# Side-chain changes in a minibinder against a STAS/SEC14 domain protein

The target was a STAS/SEC14 domain-containing protein from Halodesulfovibrio, possibly a single domain of it. Its site comprised mostly nonpolar residues in helices and adjoining loops, along with two arginines. The 90-residue binder faced this surface with two helices and their connecting loop.

Target sequence: MLKLLEGFGDETIAIETHGEITRSDYEEVLIPRAKEILETYEKVKCFMHITEGSTYSMGAVATDTVFGLRHLFAWERIALVTDVEWVHKAAGFFLPLMPFEAKLFSEKEYEYAKTWLES

Starting binder sequence: NNLSPREREIEAIRRKMRRIEKAFADWAAERVEDVVRANYGDVNADPPHTDAEWRKDMKDDFATLTKIMAELQKVFAVLARLRRQIAALQ

In silico complex, binder last:
Amino acid sequence: MLKLLEGFGDETIAIETHGEITRSDYEEVLIPRAKEILETYEKVKCFMHITEGSTYSMGAVATDTVFGLRHLFAWERIALVTDVEWVHKAAGFFLPLMPFEAKLFSEKEYEYAKTWLES
Amino acid sequence: NNLSPREREIEAIRRKMRRIEKAFADWAAERVEDVVRANYGDVNADPPHTDAEWRKDMKDDFATLTKIMAELQKVFAVLARLRRQIAALQ
């Protein structure tokens, strides 16, 4: 399940993961919100809180990757907040190569991540 | 339309940059779609995975992402050249 978070700027998509994340979560929650922002703004900020114990279907991973790449130059800044180890390893390798600013934060840095993303 | 000829030239270069960005983004997304379709079937499906299938799928995904990153570096070089052209006109 993907939950849209409130309390972020109008150009920001903010999401939190709970339990199993499926393709439907992306198509019904994340993608419509991102498309709405892109109707008004040239660039999108993203706050993504990946909770411990969350699992991803392959369909969800594929949909997230395809959507991210189709909008590769539309991302302005991305904050990833998680203690999940494989996310830290994967993000540490790929994010420095991206054309947008990205930072990886631990769970205890949640509020700092929000402040950084919105600065 | 209050743009000077110089400003129009800058905007033309910016439009070219946006076209290059979109072309790469679409190409990269299609490469991922193709790999997923070949290895897991329809991207709309959530197929089950064994440990061996998972390792193979990750290897193919990593190879695809590495190719995309290499092409992205070439795109960065083109965009940097176009930004220098804009700077020379300002």

All structures and binding effects described here were predicted by computation, not measured. Changes refer to the binder, and each round was built on and compared with the best design so far.

## Round 1: p.Glu33Tyr

Under p.Glu33Tyr, predicted binding to the target was far worse. In binder helix 1, Glu33 had rested against target Val66 and formed a salt bridge with target Arg70. The variant could not be placed reliably, so the lost negative charge was only an inferred cause. Glu33 was retained.

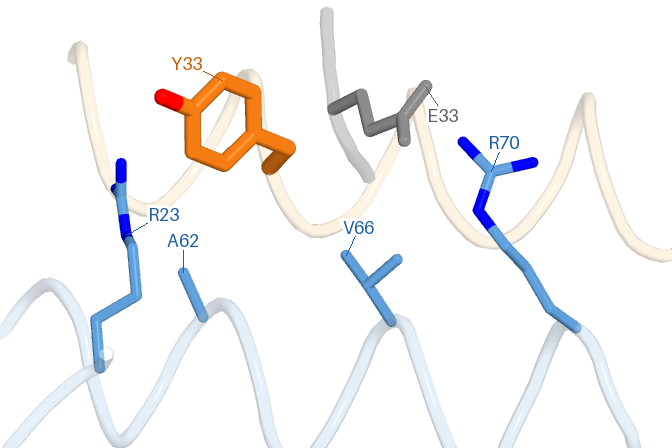
The p.Glu33Tyr change, with the old side chain in gray, the new in orange and target Arg23, Ala62, Val66 and Arg70 in blue. Each close-up shows one of several predicted models, with close polar atoms joined by dashes; some don't hold up in repeat predictions, and the text doesn't count them.

## Round 2: p.Glu30Asp

In the model, p.Glu30Asp likely favored complex formation. Glu30 in binder helix 1 had only grazed target Arg70, whereas aspartate formed a salt bridge with it. The shorter side chain presumably positioned the same charge better. This variant became the best design so far.

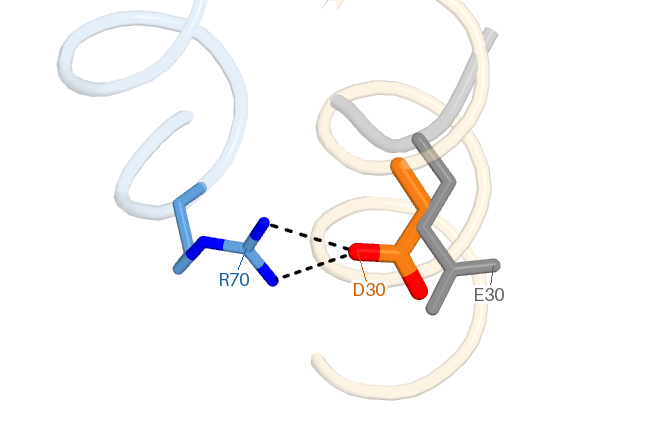
The p.Glu30Asp change beside target Arg70.

## Round 3: p.Leu72Phe

Here p.Leu72Phe lowered predicted binding. The leucine, in binder helix 2, had contacted the target's own Leu72. Phenylalanine kept that contact and also reached target Phe73 and Pro99, so the contacts did not explain the decline. The change was discarded.

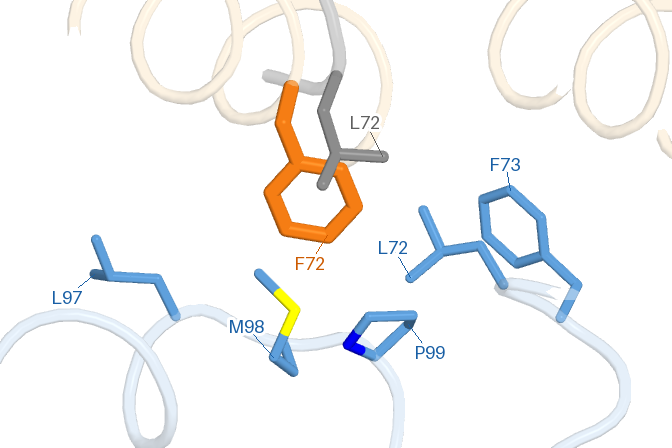
The p.Leu72Phe change with target Leu72, Phe73 and Pro99.

## Round 4: p.Ala29Ile

Binding to the target after p.Ala29Ile was predicted to be greatly reduced. Ala29 in binder helix 1 had nestled against target Val66, Leu69 and Arg70. No dependable bound arrangement emerged with isoleucine, whose branched side chain may have been too bulky for this space. Alanine stayed.

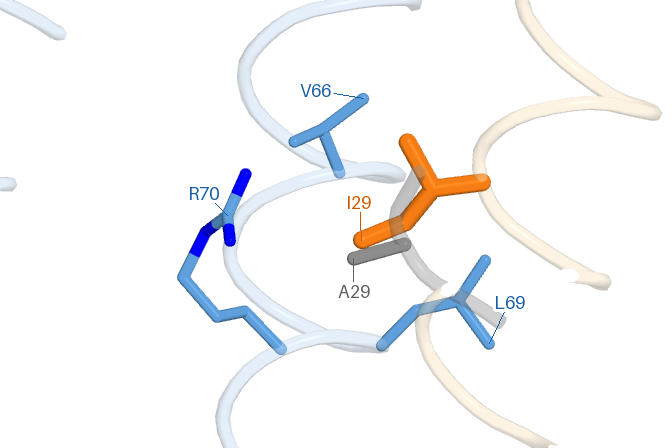
The p.Ala29Ile change with target Val66, Leu69 and Arg70.

## Round 5: p.Asp61Leu

The p.Asp61Leu variant was predicted to bind the target far better. Asp61 in binder helix 2 had lacked a stable target contact, and leucine only brushed target Met58, Val61 and Thr65. Removing a charge beside this largely nonpolar patch may have mattered more than those light contacts. Binder Val43 and Asp46 also gained hydrogen bonds to target Arg23. The change was carried forward with p.Glu30Asp.

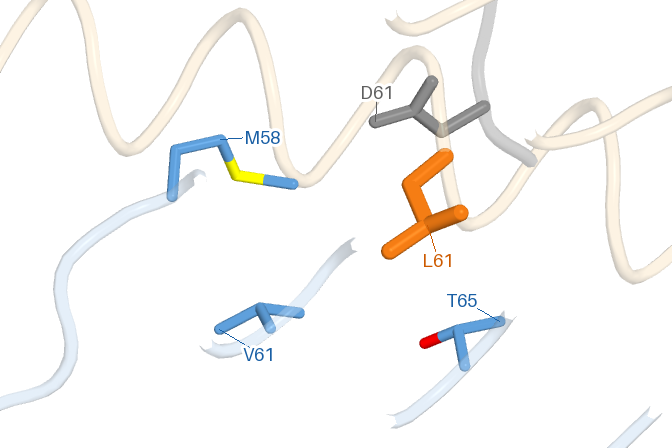
The p.Asp61Leu change near target Met58, Val61 and Thr65.

## Round 6: p.Ala29Trp

The p.Ala29Trp change severely compromised computed affinity for the target. Tryptophan kept alanine's contacts with target Val66 and Arg70 but lost Leu69, and the salt bridges from binder Asp26 and Asp30 to Arg70 disappeared. The large ring probably kept the arginine from those acidic partners. It was not adopted.

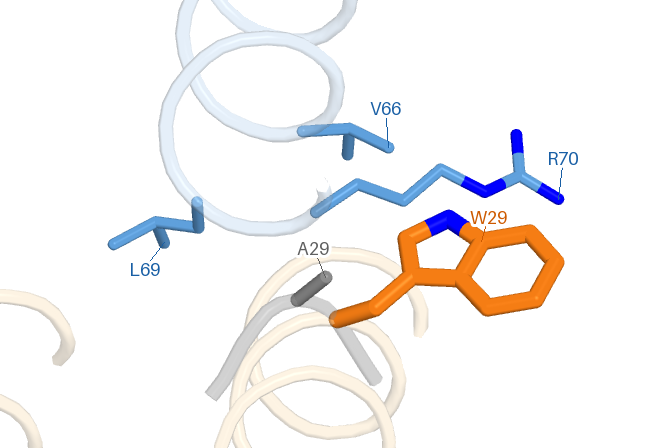
The p.Ala29Trp change with target Val66, Leu69 and Arg70.

## Round 7: p.Leu65Val

Under p.Leu65Val, modelled binding was essentially unaffected. Leu65 in binder helix 2 had touched target Thr65 and Phe94, while the shorter valine reached only Phe94. Binder Leu61 now leaned on target Thr65, perhaps compensating. Leu65 was kept.

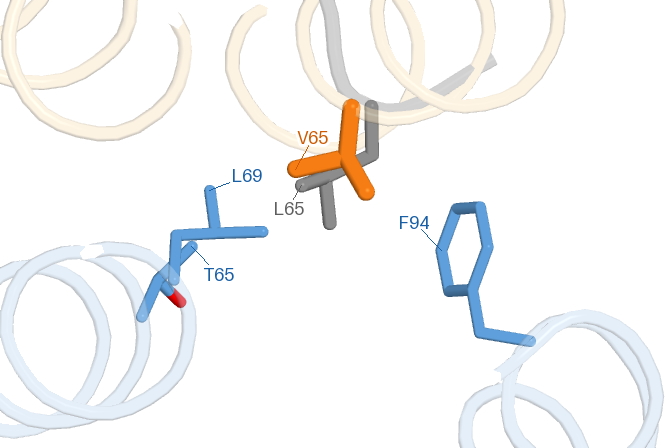
The p.Leu65Val change with target Thr65, Leu69 and Phe94.

## Round 8: p.Ala25Glu

By prediction, p.Ala25Glu likely left complex formation unaffected. Ala25 in binder helix 1 had lain against target Arg70. Glutamate extended the contact to target His71, Leu72 and Phe73 and hydrogen-bonded to the backbone of the last two. The cost of drawing a charge out of water may have offset these additions, and Ala25 remained.

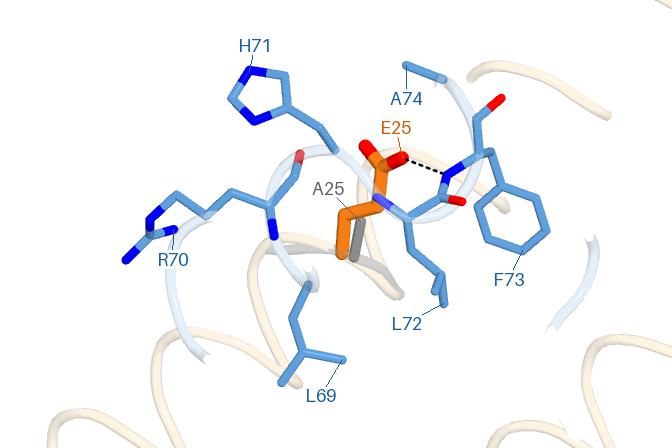
The p.Ala25Glu change alongside target Arg70, His71, Leu72 and Phe73.

## Round 9: p.Val43Leu

Here p.Val43Leu kept predicted binding roughly steady. In the binder loop, the backbone of Val43 had hydrogen-bonded to target Arg23. Leucine merely skimmed target Arg23 and Ala62, suggesting that the bond was dispensable. The change was not carried forward.

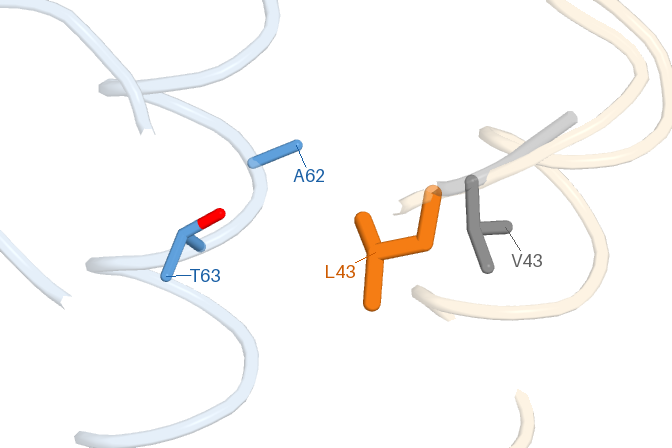
The p.Val43Leu change near target Ala62 and Thr63.

## Round 10: p.Val43Glu + p.Phe76Lys

Computed binding after p.Val43Glu + p.Phe76Lys was about unchanged. Glutamate preserved valine's backbone hydrogen bond to target Arg23. In binder helix 2, lysine gave up phenylalanine's contact with target Pro99 for a hydrogen bond to the backbone of target Leu97, which binder Gln73 also engaged. These exchanges may have balanced out, and neither change was kept.

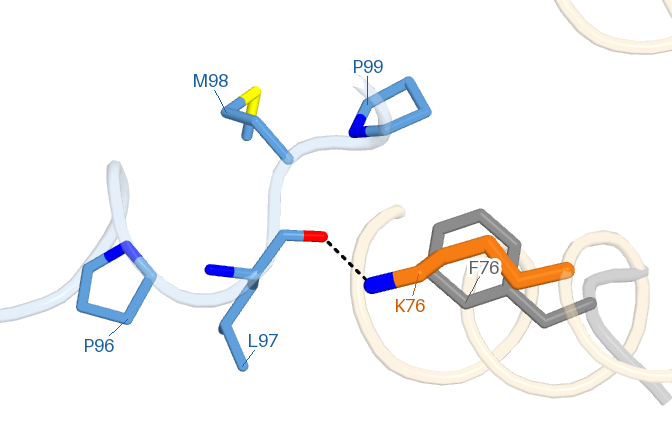
The p.Phe76Lys change with target Leu97, Met98 and Pro99.

## Round 11: p.Ala29Met

The p.Ala29Met variant bound the target worse in the model. Like alanine, methionine contacted target Val66, Leu69 and Arg70, but that arginine lost its salt bridges to binder Asp26 and Asp30 and its contact with binder Ala25. Flexibility may have made methionine less damaging than isoleucine or tryptophan, yet it still appeared too large and was dropped.

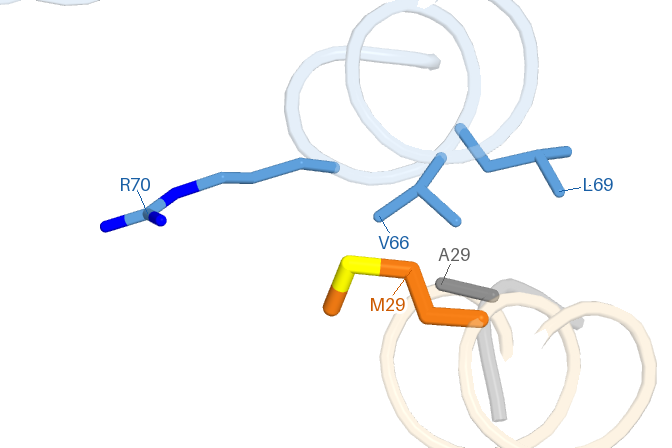
The p.Ala29Met change with target Val66, Leu69 and Arg70.

## Round 12: p.Asn44Tyr

The p.Asn44Tyr change largely spared predicted affinity. Asn44 in the binder loop had made a backbone hydrogen bond to target Arg23, whereas tyrosine made only glancing contact with target Arg23 and Glu27. Like its neighbor, this position seemed tolerant. The best design so far stood.

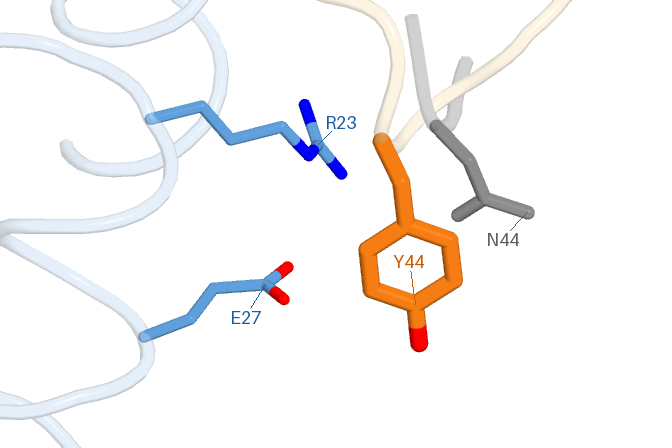
The p.Asn44Tyr change near target Arg23 and Glu27.

## Round 13: p.Asp57Phe + p.Phe76Tyr

Under p.Asp57Phe + p.Phe76Tyr, predicted binding was better. In binder helix 2, Asp57 had contacted only target Met58, while phenylalanine also covered target Val61 and Ala62. Nearby, binder Trp54 gained contacts with target Tyr56 and Val61 but lost a hydrogen bond to the Tyr56 backbone.

At binder position 76, tyrosine maintained the contact with target Pro99 and added hydrogen bonds to the target backbone at Leu97 and Met98. Nonpolar coverage, the new hydroxyl or both could have helped, but neither change was tested alone. Both were carried forward.

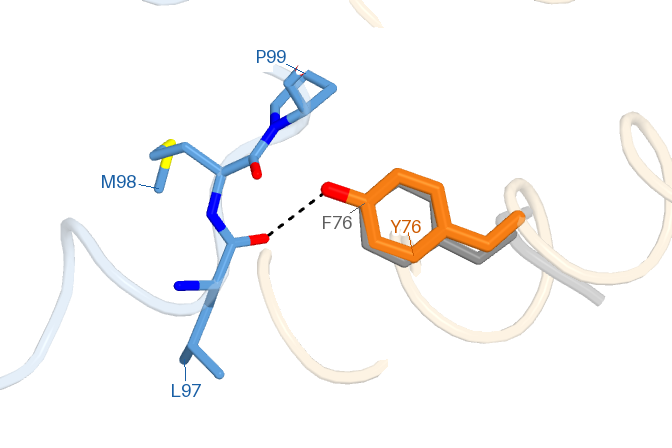
The p.Phe76Tyr change with target Leu97, Met98 and Pro99.

## Round 14: p.Lys16Glu + p.Tyr76Lys

As modelled, p.Lys16Glu + p.Tyr76Lys likely made little difference to complex formation. Position 16 in binder helix 1 had no persistent target contact with either charge. Binder Lys76 lost tyrosine's hydrogen bond to target Met98 but preserved the Leu97 bond and Pro99 contact. A new bond from binder Gln73 to the target Leu97 backbone possibly compensated. The pair was set aside.

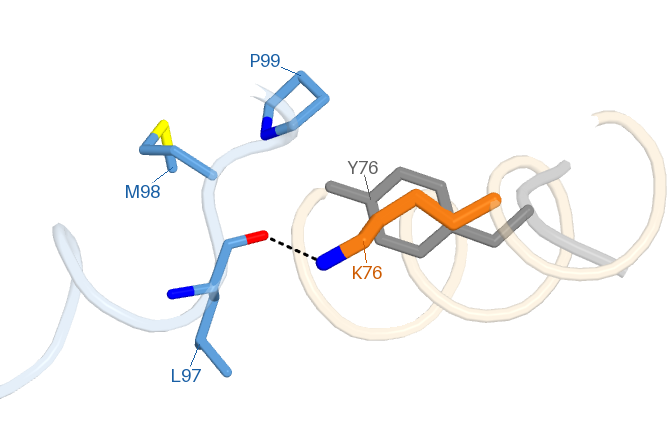
The p.Tyr76Lys change with target Leu97, Met98 and Pro99.

## Round 15: p.Ala25Leu + p.Val32Leu

Here p.Ala25Leu + p.Val32Leu lowered computed binding. In binder helix 1, position 25 switched from target Arg70 to Leu72 and Phe73, and position 32 added target Leu69 to its contacts with Thr65 and Val66. Among other losses, binder Asp30 no longer paired with target Arg70. Extra bulk may have unsettled the helix, although neither leucine could be singled out. Both were discarded.

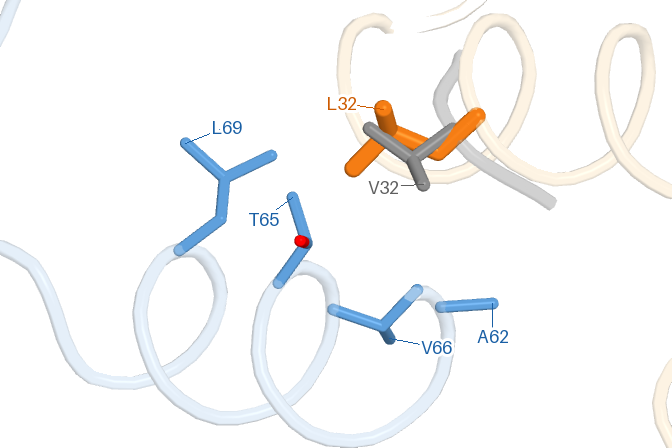
The p.Val32Leu change with target Thr65, Val66 and Leu69.

## Round 16: p.Ala28Ile + p.Asp30Trp

Predicted binding after p.Ala28Ile + p.Asp30Trp was sharply reduced. Ile28 in binder helix 1 touched target Leu69, as alanine had. Tryptophan forfeited aspartate's salt bridge to target Arg70 without finding a lasting contact, and binder Ala29 parted from target Leu69 and Arg70. Either the missing charge or crowding could have contributed. Neither change was retained.

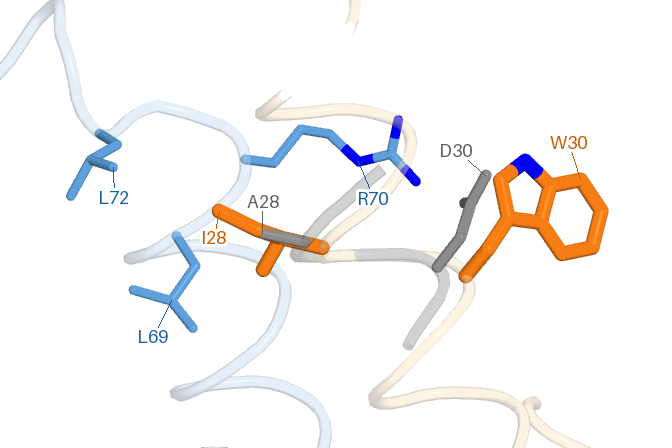
The p.Ala28Ile + p.Asp30Trp changes with target Leu69, Arg70 and Leu72.

## Round 17: p.Ala25Ser + p.Tyr76Lys

The p.Ala25Ser + p.Tyr76Lys variant was expected to bind the target about as well. Serine, small like alanine, stayed against target Arg70. Lysine again preserved tyrosine's interactions with target Leu97 and Pro99 but not Met98, while binder Gln73 bonded to the Leu97 backbone. The best design so far was not replaced.

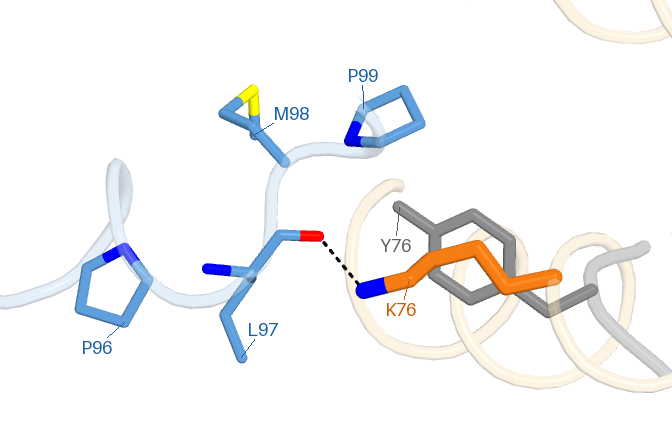
The p.Tyr76Lys change with target Pro96, Leu97, Met98 and Pro99.

## Round 18: p.Leu65Pro

The p.Leu65Pro change compromised predicted affinity. Proline kept leucine's contact with target Phe94, but other contacts shifted, with binder Glu33 leaving target Val66 and binder Tyr40 leaving target Met58. Lacking a backbone amide hydrogen, proline may have distorted helix 2. Leucine was retained.

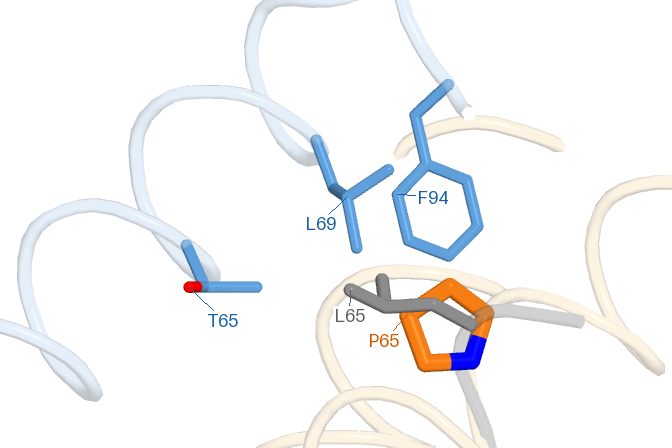
The p.Leu65Pro change with target Thr65, Leu69 and Phe94.

## The resulting design and its interface

The best design overall came from round 13 and carried p.Glu30Asp + p.Asp57Phe + p.Asp61Leu + p.Phe76Tyr. It was predicted to bind far better than the starting binder, and its interface was modelled with confidence.

Final binder sequence: NNLSPREREIEAIRRKMRRIEKAFADWAADRVEDVVRANYGDVNADPPHTDAEWRKFMKDLFATLTKIMAELQKVYAVLARLRRQIAALQ

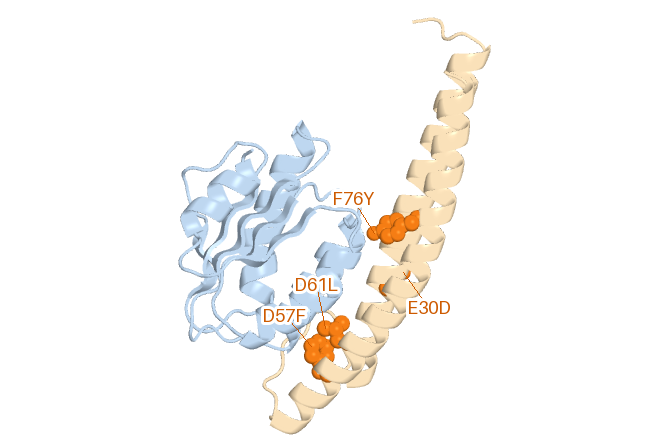
The whole final complex, with the target in pale blue, the binder in pale orange and side chains differing from the start as orange spheres.

In binder helix 1, the predictions favored acidic side chains around target Arg70, supplied by Asp26, Asp30 and Glu33. They also favored the small binder Ala29, set closely against target Val66, Leu69 and Arg70.

In binder helix 2, they favored nonpolar side chains (Trp54, Phe57 and Leu61) toward target Met58 and Val61, with the clearest evidence for Leu61. Binder position 65 accepted leucine or valine against target Phe94, and position 76 accommodated tyrosine or lysine, both able to donate a hydrogen bond to the target Leu97 backbone. Binder Met69 and Leu79 supplied further nonpolar contacts but were not varied, while loop positions 43 and 44 tolerated the replacements tried.

The predictions argued against enlarging binder Ala29, replacing the acids around target Arg70 with aromatic residues, pairing leucines at binder positions 25 and 32, or placing phenylalanine at 72 or proline at 65. Added contacts alone did not ensure better predicted binding, particularly when they cost a salt bridge to target Arg70.